Designing a minibinder against a bacterial DUF306 domain-containing protein

Target sequence: MKKIFWALVISTTVISCATISKIGTKQESVANTKWTLVDNNFSGAKAPTLVIEGKRITGNGGCNNYFSDVVITASTGTFDVGNVGATKMACDNMMTEQSYFSVLEQVNKYVVNEGYLELYKDNLLLLKFKKQ

Starting minibinder, 70 residues: SEAERKLAEKMRREFDEFLKGEGFSKKKVKKAKQLFERLLPQFVKNILRQGEGEEENKQEFFEFVASFFR

Computed backbone of the complex, before any changes:
């Protein structure tokens, strides 16, 4: 009895379901929204806040209030932060707050993801916020 | 998560080695490590979420942190 067994070669192409990067793509509008920093080690007594008002951002860096011009383009996820100005109150966490301001000035992209605002420098996630 | 903790510990050691090549003063090394620690949790979570080329992204992150002190 001759039985020919066809070995079925199952070529399983592992199609990795890679997470598609949303950086640089169309995003939800963030005009007139308010946010609180999460999941970063910038906290002191208060987590930094971010208020977006079209062409300006404001907030509190943990102690001092801050402001900057911003260029936001939802169609490309652009979030270009200008120079950050702030009040100059003396605080226990001034080094932490100044680090937050310095990092914020470097941001150029944003992604809105499941109620979070993610701020990037190119492909580097720098700051994550939850909506107030 | 344990994966986040393990990657973070590995990256701390790698950043220490990276800083040796920068020629920073002890004061600048201390400040660079402080900024690194503030950004590290988000970077680790993001790199594990995306699953992209880990070595290229880590080098860019080290360079970004160091750029504040050059």
């Amino acid at each position: 009895m001759k039985k020919i067994f066809w070995a079925l070669v199952i070529s399983t192409t592992v199609i990795s379901c890679a997470t598609i990067s949303k950086i640089g793509t169309k995003q939800e509008s963030v005009a007139n929204t308010k946010w609180t920093l999460v999941d970063n080690n910038f906290s002191g007594a208060k987590a930094p806040t971010l208020v977006i008002e079209g062409k300006r951002i404001t907030g509190n860096g943990g102690c001092n209030n801050y402001f900057s011009d911003v260029v936001i383009t939802a169609s490309t996820g652009t979030f270009d932060v200008g120079n950050v100005g702030a009040t100059k109150m003396a605080c226990d966490n001034m080094m932490t707050e100044q680090s937050y301001f310095s990092v914020l000035e470097q941001v150029n992209k944003y992604v809105v993801n499941e109620g979070y605002l993610e701020l990037y420098k190119d492909n580097l996630l720098l700051l994550k916020f939850k909506k107030q | 998560s344990e994966a986040e903790r393990k990657l973070a510990e590995k990256m701390r050691r790698e950043f220490d080695e990276f800083l040796k090549g920068e020629g920073f003063s002890k004061k600048k090394v201390k400040k660079a490590k402080q900024l690194f620690e503030r950004l590290l949790p988000q970077f680790v979570k993001n790199i594990l979420r995306q699953g992209e080329g880990e070595e290229e992204n880590k080098q860019e992150f080290f360079e970004f942190v160091a750029s504040f002190f050059r």

The target's site combines a helix running through Met95, Thr96, Val103 and Gln106, a strand carrying Leu124 to Leu127, and a polar loop containing Asp39, Asn40 and Asn41. The binder faces it with helices 2 and 3.

All structures and changes in binding here are computed predictions, with no measurement to confirm them. Each trial edits the parent, meaning the best design so far, and is compared with it.

Trial 1. Glu37→Phe/Gln42→His is predicted to diminish binding greatly. On helix 2, Phe37 rests against target Asn41, which glutamate only grazed. His42 keeps the glutamine's contacts with target Leu125 and Lys128 and adds hydrogen bonds to the polar loop. These added contacts do not explain the loss, and both edits are dropped.

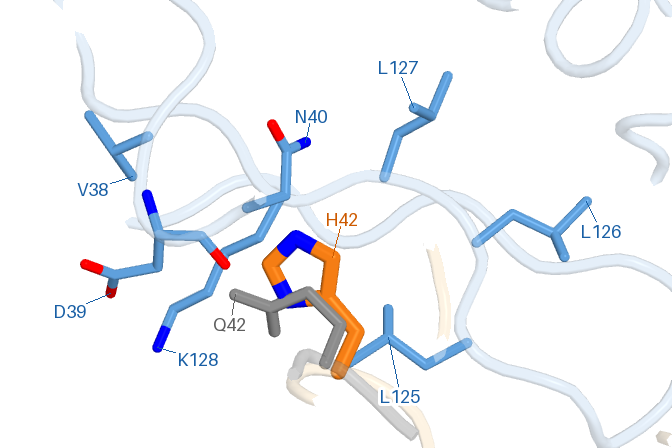
Gln42→His near target Asp39, Asn40 and Leu125, with the old side chain gray, the new one orange and target residues blue. These views use one predicted model apiece and draw its polar contacts as dashes; some don't hold up in repeat predictions, and the text doesn't count them.

Trial 2. With Gln34→Leu/Asn46→Tyr, predicted affinity decreases sharply. In the parent, Gln34 brushes target Met95 and Asn46 lies against target Leu125. The variant cannot be placed reliably on the target, so the cause is unclear. The parent stays.

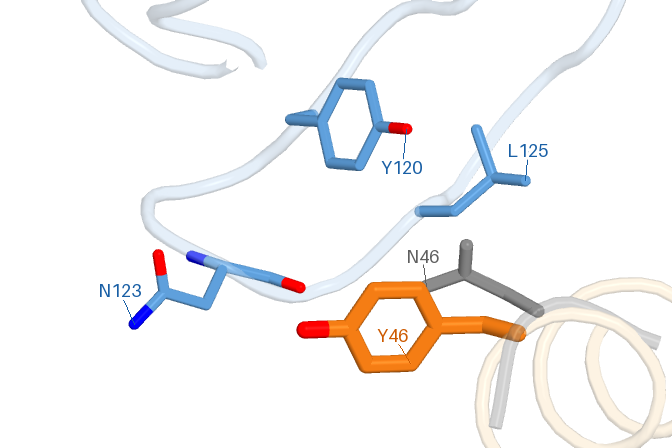
Asn46→Tyr, overlaid on the parent's pose, near target Tyr120, Asn123 and Leu125.

Trial 3. The Arg49→Leu/Phe61→Val variant is predicted to bind far more weakly and is discarded. Leucine cannot make the arginine's salt bridge to target Glu118 or its hydrogen bond to Tyr120. On helix 3, position 61 only skims target Leu124 with either side chain. Lost polar contacts or the smaller residue at 61 could matter, but their effects are not separated.

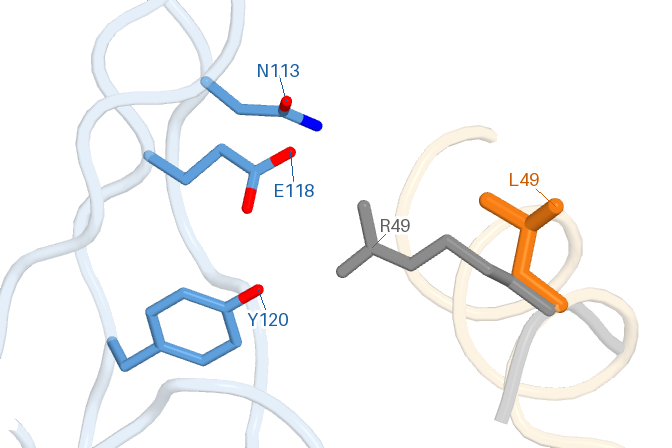
Arg49→Leu beside target Asn113, Glu118 and Tyr120.

Trial 4. Asn46→Leu alone is predicted to diminish binding severely. Leucine might seem a natural partner for target Leu125, which the asparagine touches, yet no trustworthy model of the complex emerges to explain the drop. Asn46 remains.

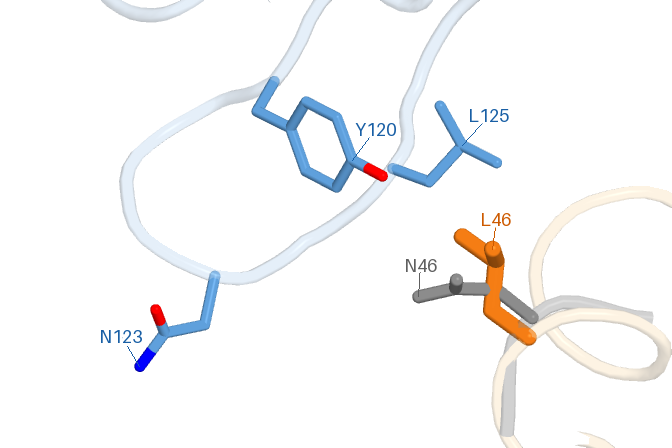
Asn46→Leu, overlaid on the parent's pose, near target Tyr120, Asn123 and Leu125.

Trial 5. Arg38→Phe is predicted to boost binding. The arginine on helix 2 hydrogen-bonds to the backbone of target Asn41 and touches the target's Phe42 and Thr96. Phenylalanine settles among target Leu37, Thr96, Ser99, Tyr100, Val103 and Leu127, while its backbone bonds to the polar loop. This largely nonpolar pocket probably suits a ring better than a charged group, which is costly to bury. Although binder Lys45 loses its salt bridge to target Asp39, the variant becomes the parent.

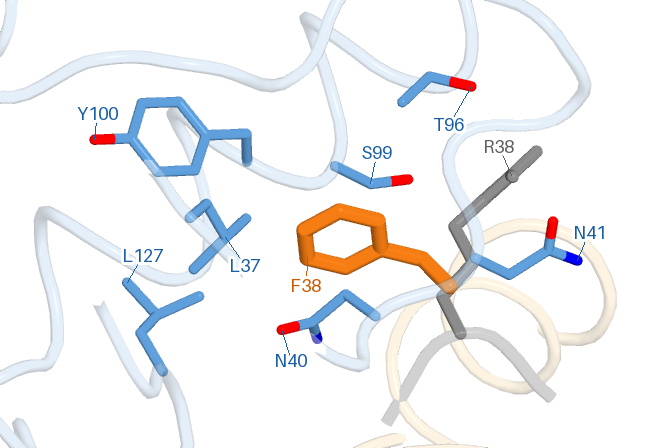
Arg38→Phe among target Leu37, Thr96, Tyr100 and Leu127.

Trial 6. Phe38→Asn/Phe64→His brings a large decrease in predicted affinity. In the parent, Phe38 fills the pocket and Phe64, on helix 3, covers target Gln106, Lys121, Leu124 and Leu126. Polar replacements plausibly weaken this hydrophobic packing, though the variant's placement is too uncertain to show it. Both phenylalanines stay.

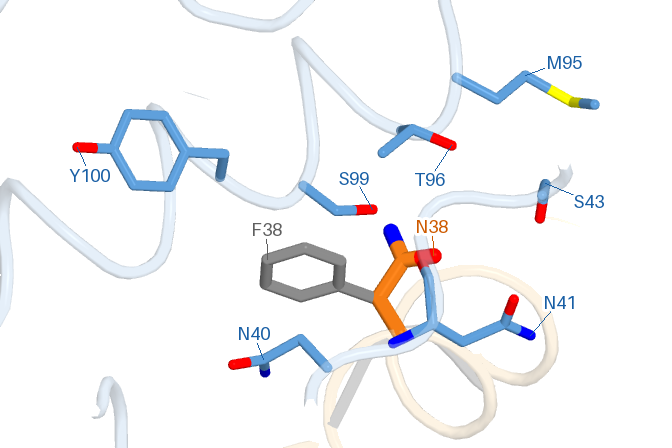
Phe38→Asn, overlaid on the parent's pose, near target Asn40, Thr96 and Tyr100.

Trial 7. Pro41→Gly/Gly53→Ser leaves predicted affinity about the same. Glycine gives up the proline's contact with target Asn41 and only grazes Asp39, while binder loop position 53 makes no lasting contact either way. The proline ring appears dispensable, but neither edit is kept.

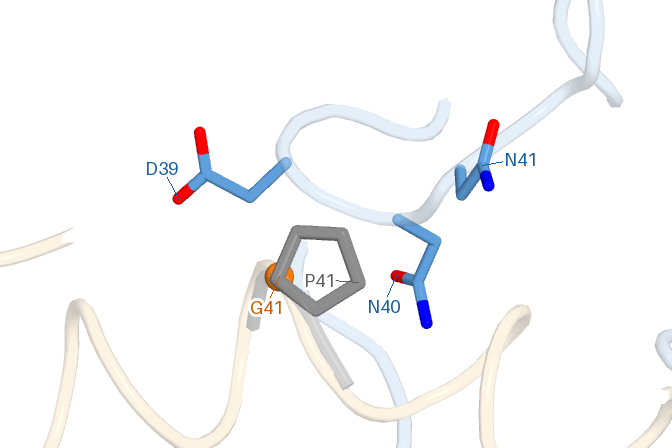
Pro41→Gly beside target Asp39, Asn40 and Asn41.

Trial 8. With Gln34→Phe/Gln42→Thr, the design is predicted to bind more tightly. Phe34 lies across target Met95 and Thr96, where glutamine hardly reached Met95. Thr42 gives up the glutamine's hydrogen bonds to the target strand's backbone and bonds to Asn40, still touching Leu125. Aromatic rings pair well with methionine, and a short hydroxyl side chain suits a polar loop, so either edit may contribute. Both carry forward.

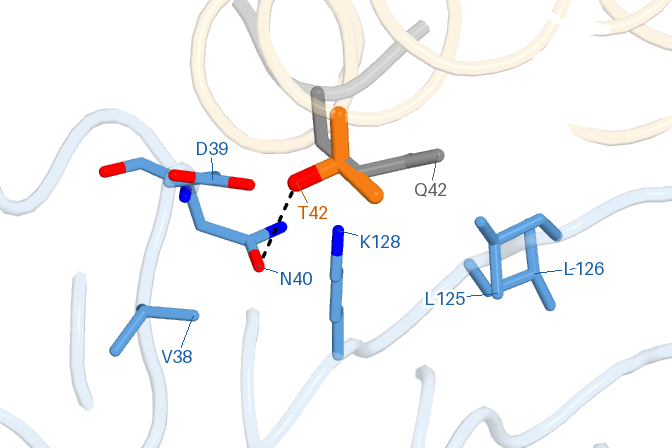
Gln42→Thr between target Asn40 and Leu125.

Trial 9. Pro41→Asn makes no appreciable difference to predicted binding. Like glycine, the new side chain loses contact with target Asn41 and just reaches Asp39, again suggesting that this position contributes little. Proline stays.

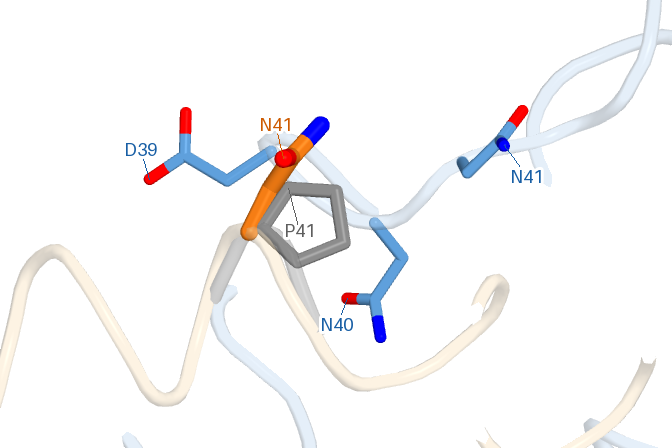
Pro41→Asn facing target Asp39, Asn40 and Asn41.

Trial 10. After Thr42→Asn, predicted affinity holds steady. Asparagine retains a hydrogen bond to target Asn40 and contact with Leu125, and also bonds to the backbone of Leu126. The two small polar residues seem to do the same job, and the parent keeps threonine.

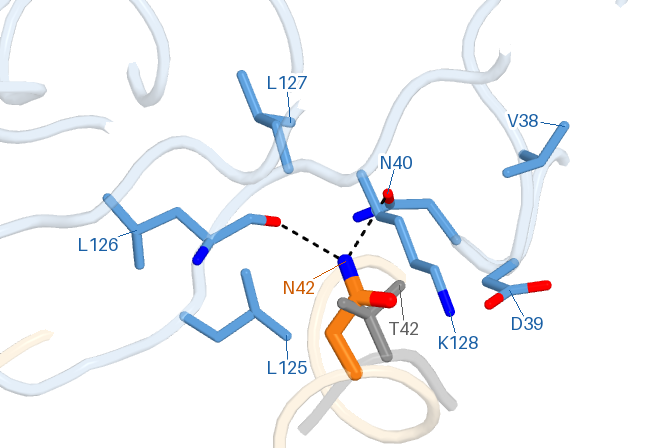
Thr42→Asn near target Asn40, Leu125 and Leu126.

Trial 11. The Arg49→Lys variant is predicted to bind about as well as the parent, which stays. Lysine keeps the positive charge but loses the salt bridge to target Glu118, merely brushing Asn113. It also avoids the arginine's closeness to the like-charged target Lys128. These effects may cancel, and the bridge does not appear essential here.

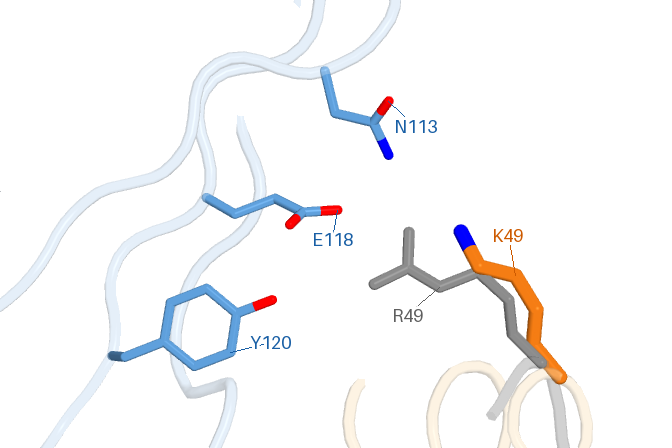
Arg49→Lys beside target Asn113, Glu118 and Tyr120.

Trial 12. Glu37→Tyr has essentially no effect on predicted affinity. Both side chains only skim target Asn41, so the ring apparently finds little surface to cover. The edit is set aside.

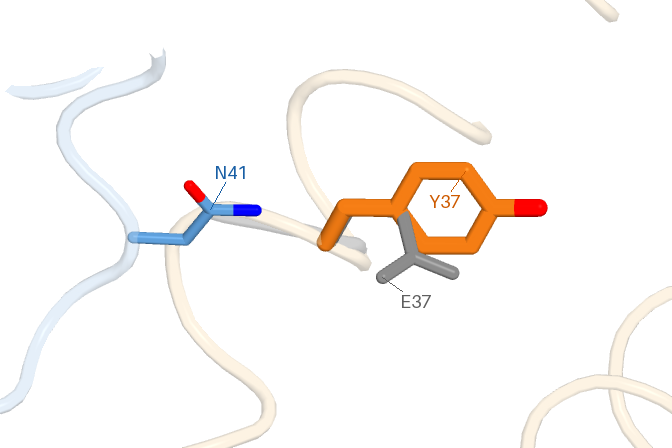
Glu37→Tyr next to target Asn41.

Trial 13. Asn46→Tyr/Phe64→Leu leaves predicted binding level, and the parent stands. Tyr46 keeps contact with target Leu125, adds Tyr120 and hydrogen-bonds to the backbone of Asn123. Leu64 holds target Lys121, Leu124 and Leu126 but loses Gln106. A gain may offset a loss, or both edits may be neutral. Tyr46 also appeared in trial 2, so that decrease probably depended on its partner edit or on the earlier parent.

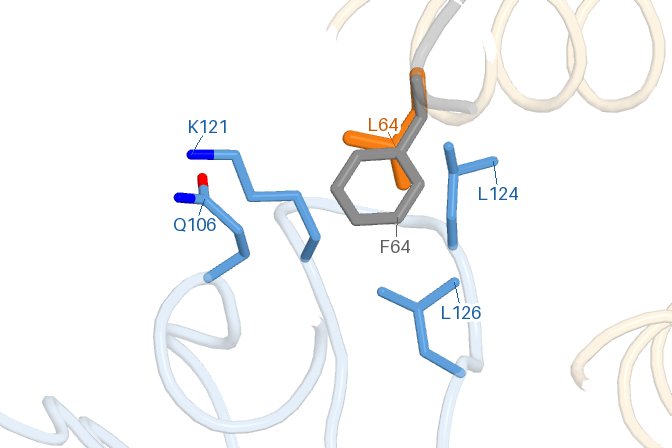
Phe64→Leu among target Gln106, Lys121, Leu124 and Leu126.

Trial 14. With Pro41→Lys/Lys45→Arg, predicted affinity is little changed. Lys41 touches target Asp39 where proline touched Asn41, and Arg45 turns an existing contact with Asp39 into a salt bridge. Surface ion pairs compete with water, which may be why this one adds so little. Neither edit is adopted.

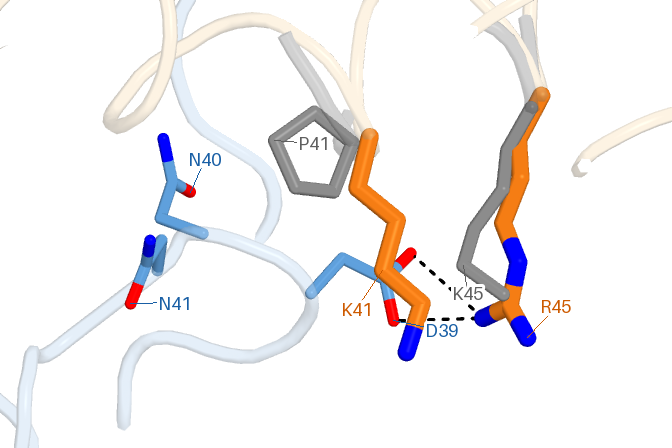
Pro41→Lys/Lys45→Arg near target Asp39, Asn40 and Asn41.

Trial 15. Phe61→Leu is predicted to leave binding much as it is. Leucine sits against target Leu124, which the ring scarcely reached, but the closer fit brings no clear benefit by itself. The parent is unchanged.

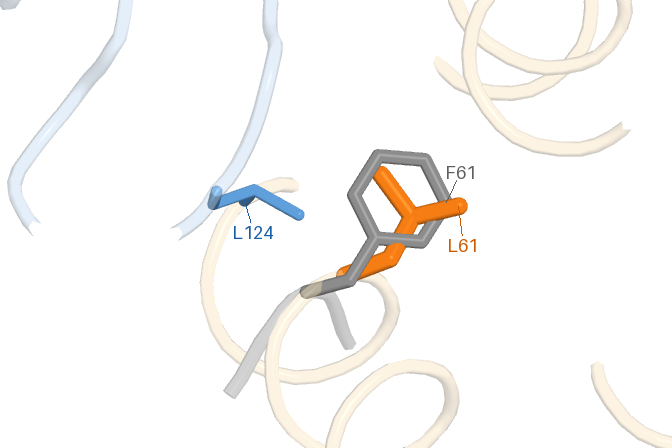
Phe61→Leu beside target Leu124.

Trial 16. The Gln50→Glu/Phe64→Ile variant is predicted to bind more weakly and is dropped. Position 50 has no stable target contact before or after. Ile64 keeps target Lys121 and Leu124 but loses both Gln106 and Leu126, whereas leucine still reached Leu126. Branching near the backbone may fit this patch poorly, although an effect of the new charge at 50 cannot be excluded.

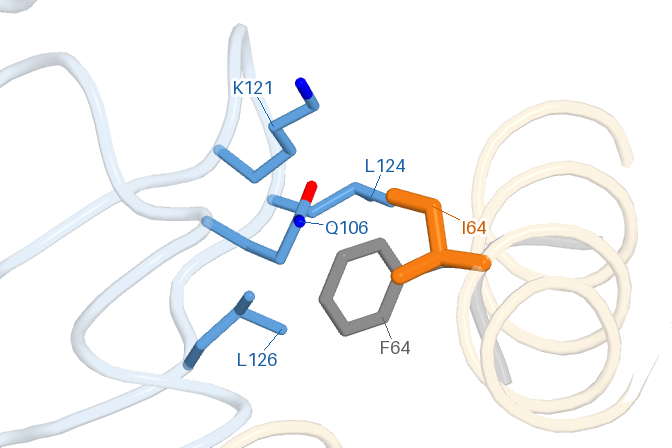
Phe64→Ile among target Gln106, Lys121, Leu124 and Leu126.

Trial 17. With Phe43→Val/Phe61→Leu, predicted affinity increases. Two rings that only grazed target Leu124 give way to smaller aliphatic side chains that rest against it, and binder Phe38 regains a contact with target Val103 lost in trial 8. Because Leu61 alone was neutral on this parent, the gain points to Val43, by itself or together with Leu61. Less bulk may let helices 2 and 3 seat better around Leu124. This variant becomes the parent.

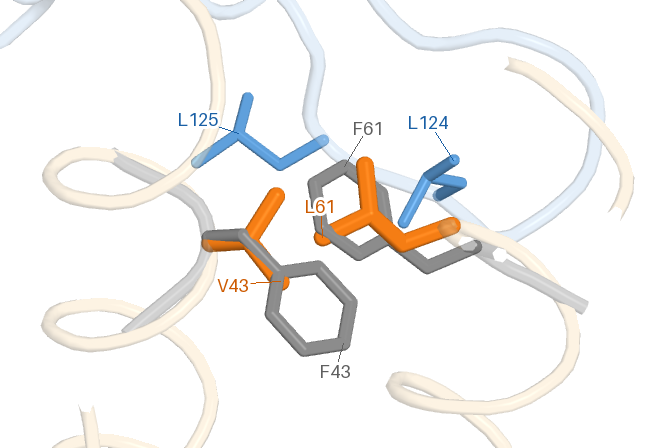
Phe43→Val/Phe61→Leu near target Leu124 and Leu125.

Trial 18. Glu37→His produces no real change in predicted binding. Histidine, like glutamate and tyrosine, makes only glancing contact with target Asn41. Glutamate stays.

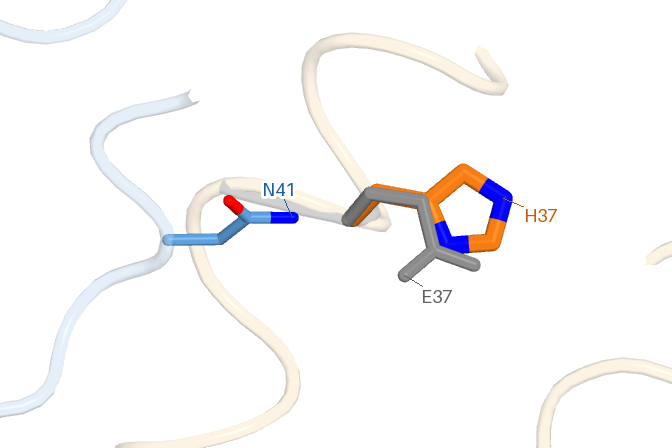
Glu37→His next to target Asn41.

The best design comes from trial 17. It carries Gln34→Phe/Arg38→Phe/Gln42→Thr/Phe43→Val/Phe61→Leu, has a confidently modelled interface, and is predicted to bind far more tightly than the start.

Final sequence: SEAERKLAEKMRREFDEFLKGEGFSKKKVKKAKFLFEFLLPTVVKNILRQGEGEEENKQELFEFVASFFR

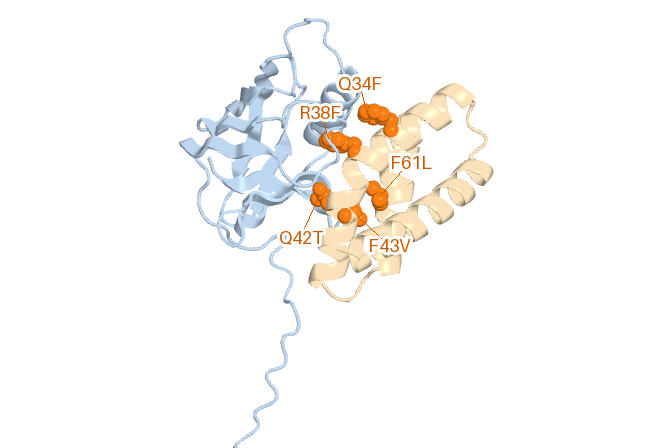
The final complex, with the target pale blue, the binder pale orange and side chains that differ from the start as orange spheres.

For this target, the predictions favor hydrophobic anchors beside a small polar contact. The clearest preference is for phenylalanine at binder position 38, in the pocket lined by target Thr96, Tyr100, Val103 and Leu127. Phe34 over target Met95 is favored together with a short hydrogen-bonding residue at 42, threonine or asparagine, facing target Asn40. Around target Leu124, the preferred arrangement is compact Val43 and Leu61, with phenylalanine, or possibly leucine, at 64 to reach target Leu126.

Binder positions 37 and 41 accept several side chains, and extra charge pairing with target Asp39 offers no predicted gain. The predictions argue against arginine at 38 and, at least in the starting design, leucine at 46. With less certainty, since the edits came in pairs, they also disfavor polar residues at both 38 and 64, Phe37 with His42, Leu34 with Tyr46, Leu49 with Val61, and Glu50 with Ile64.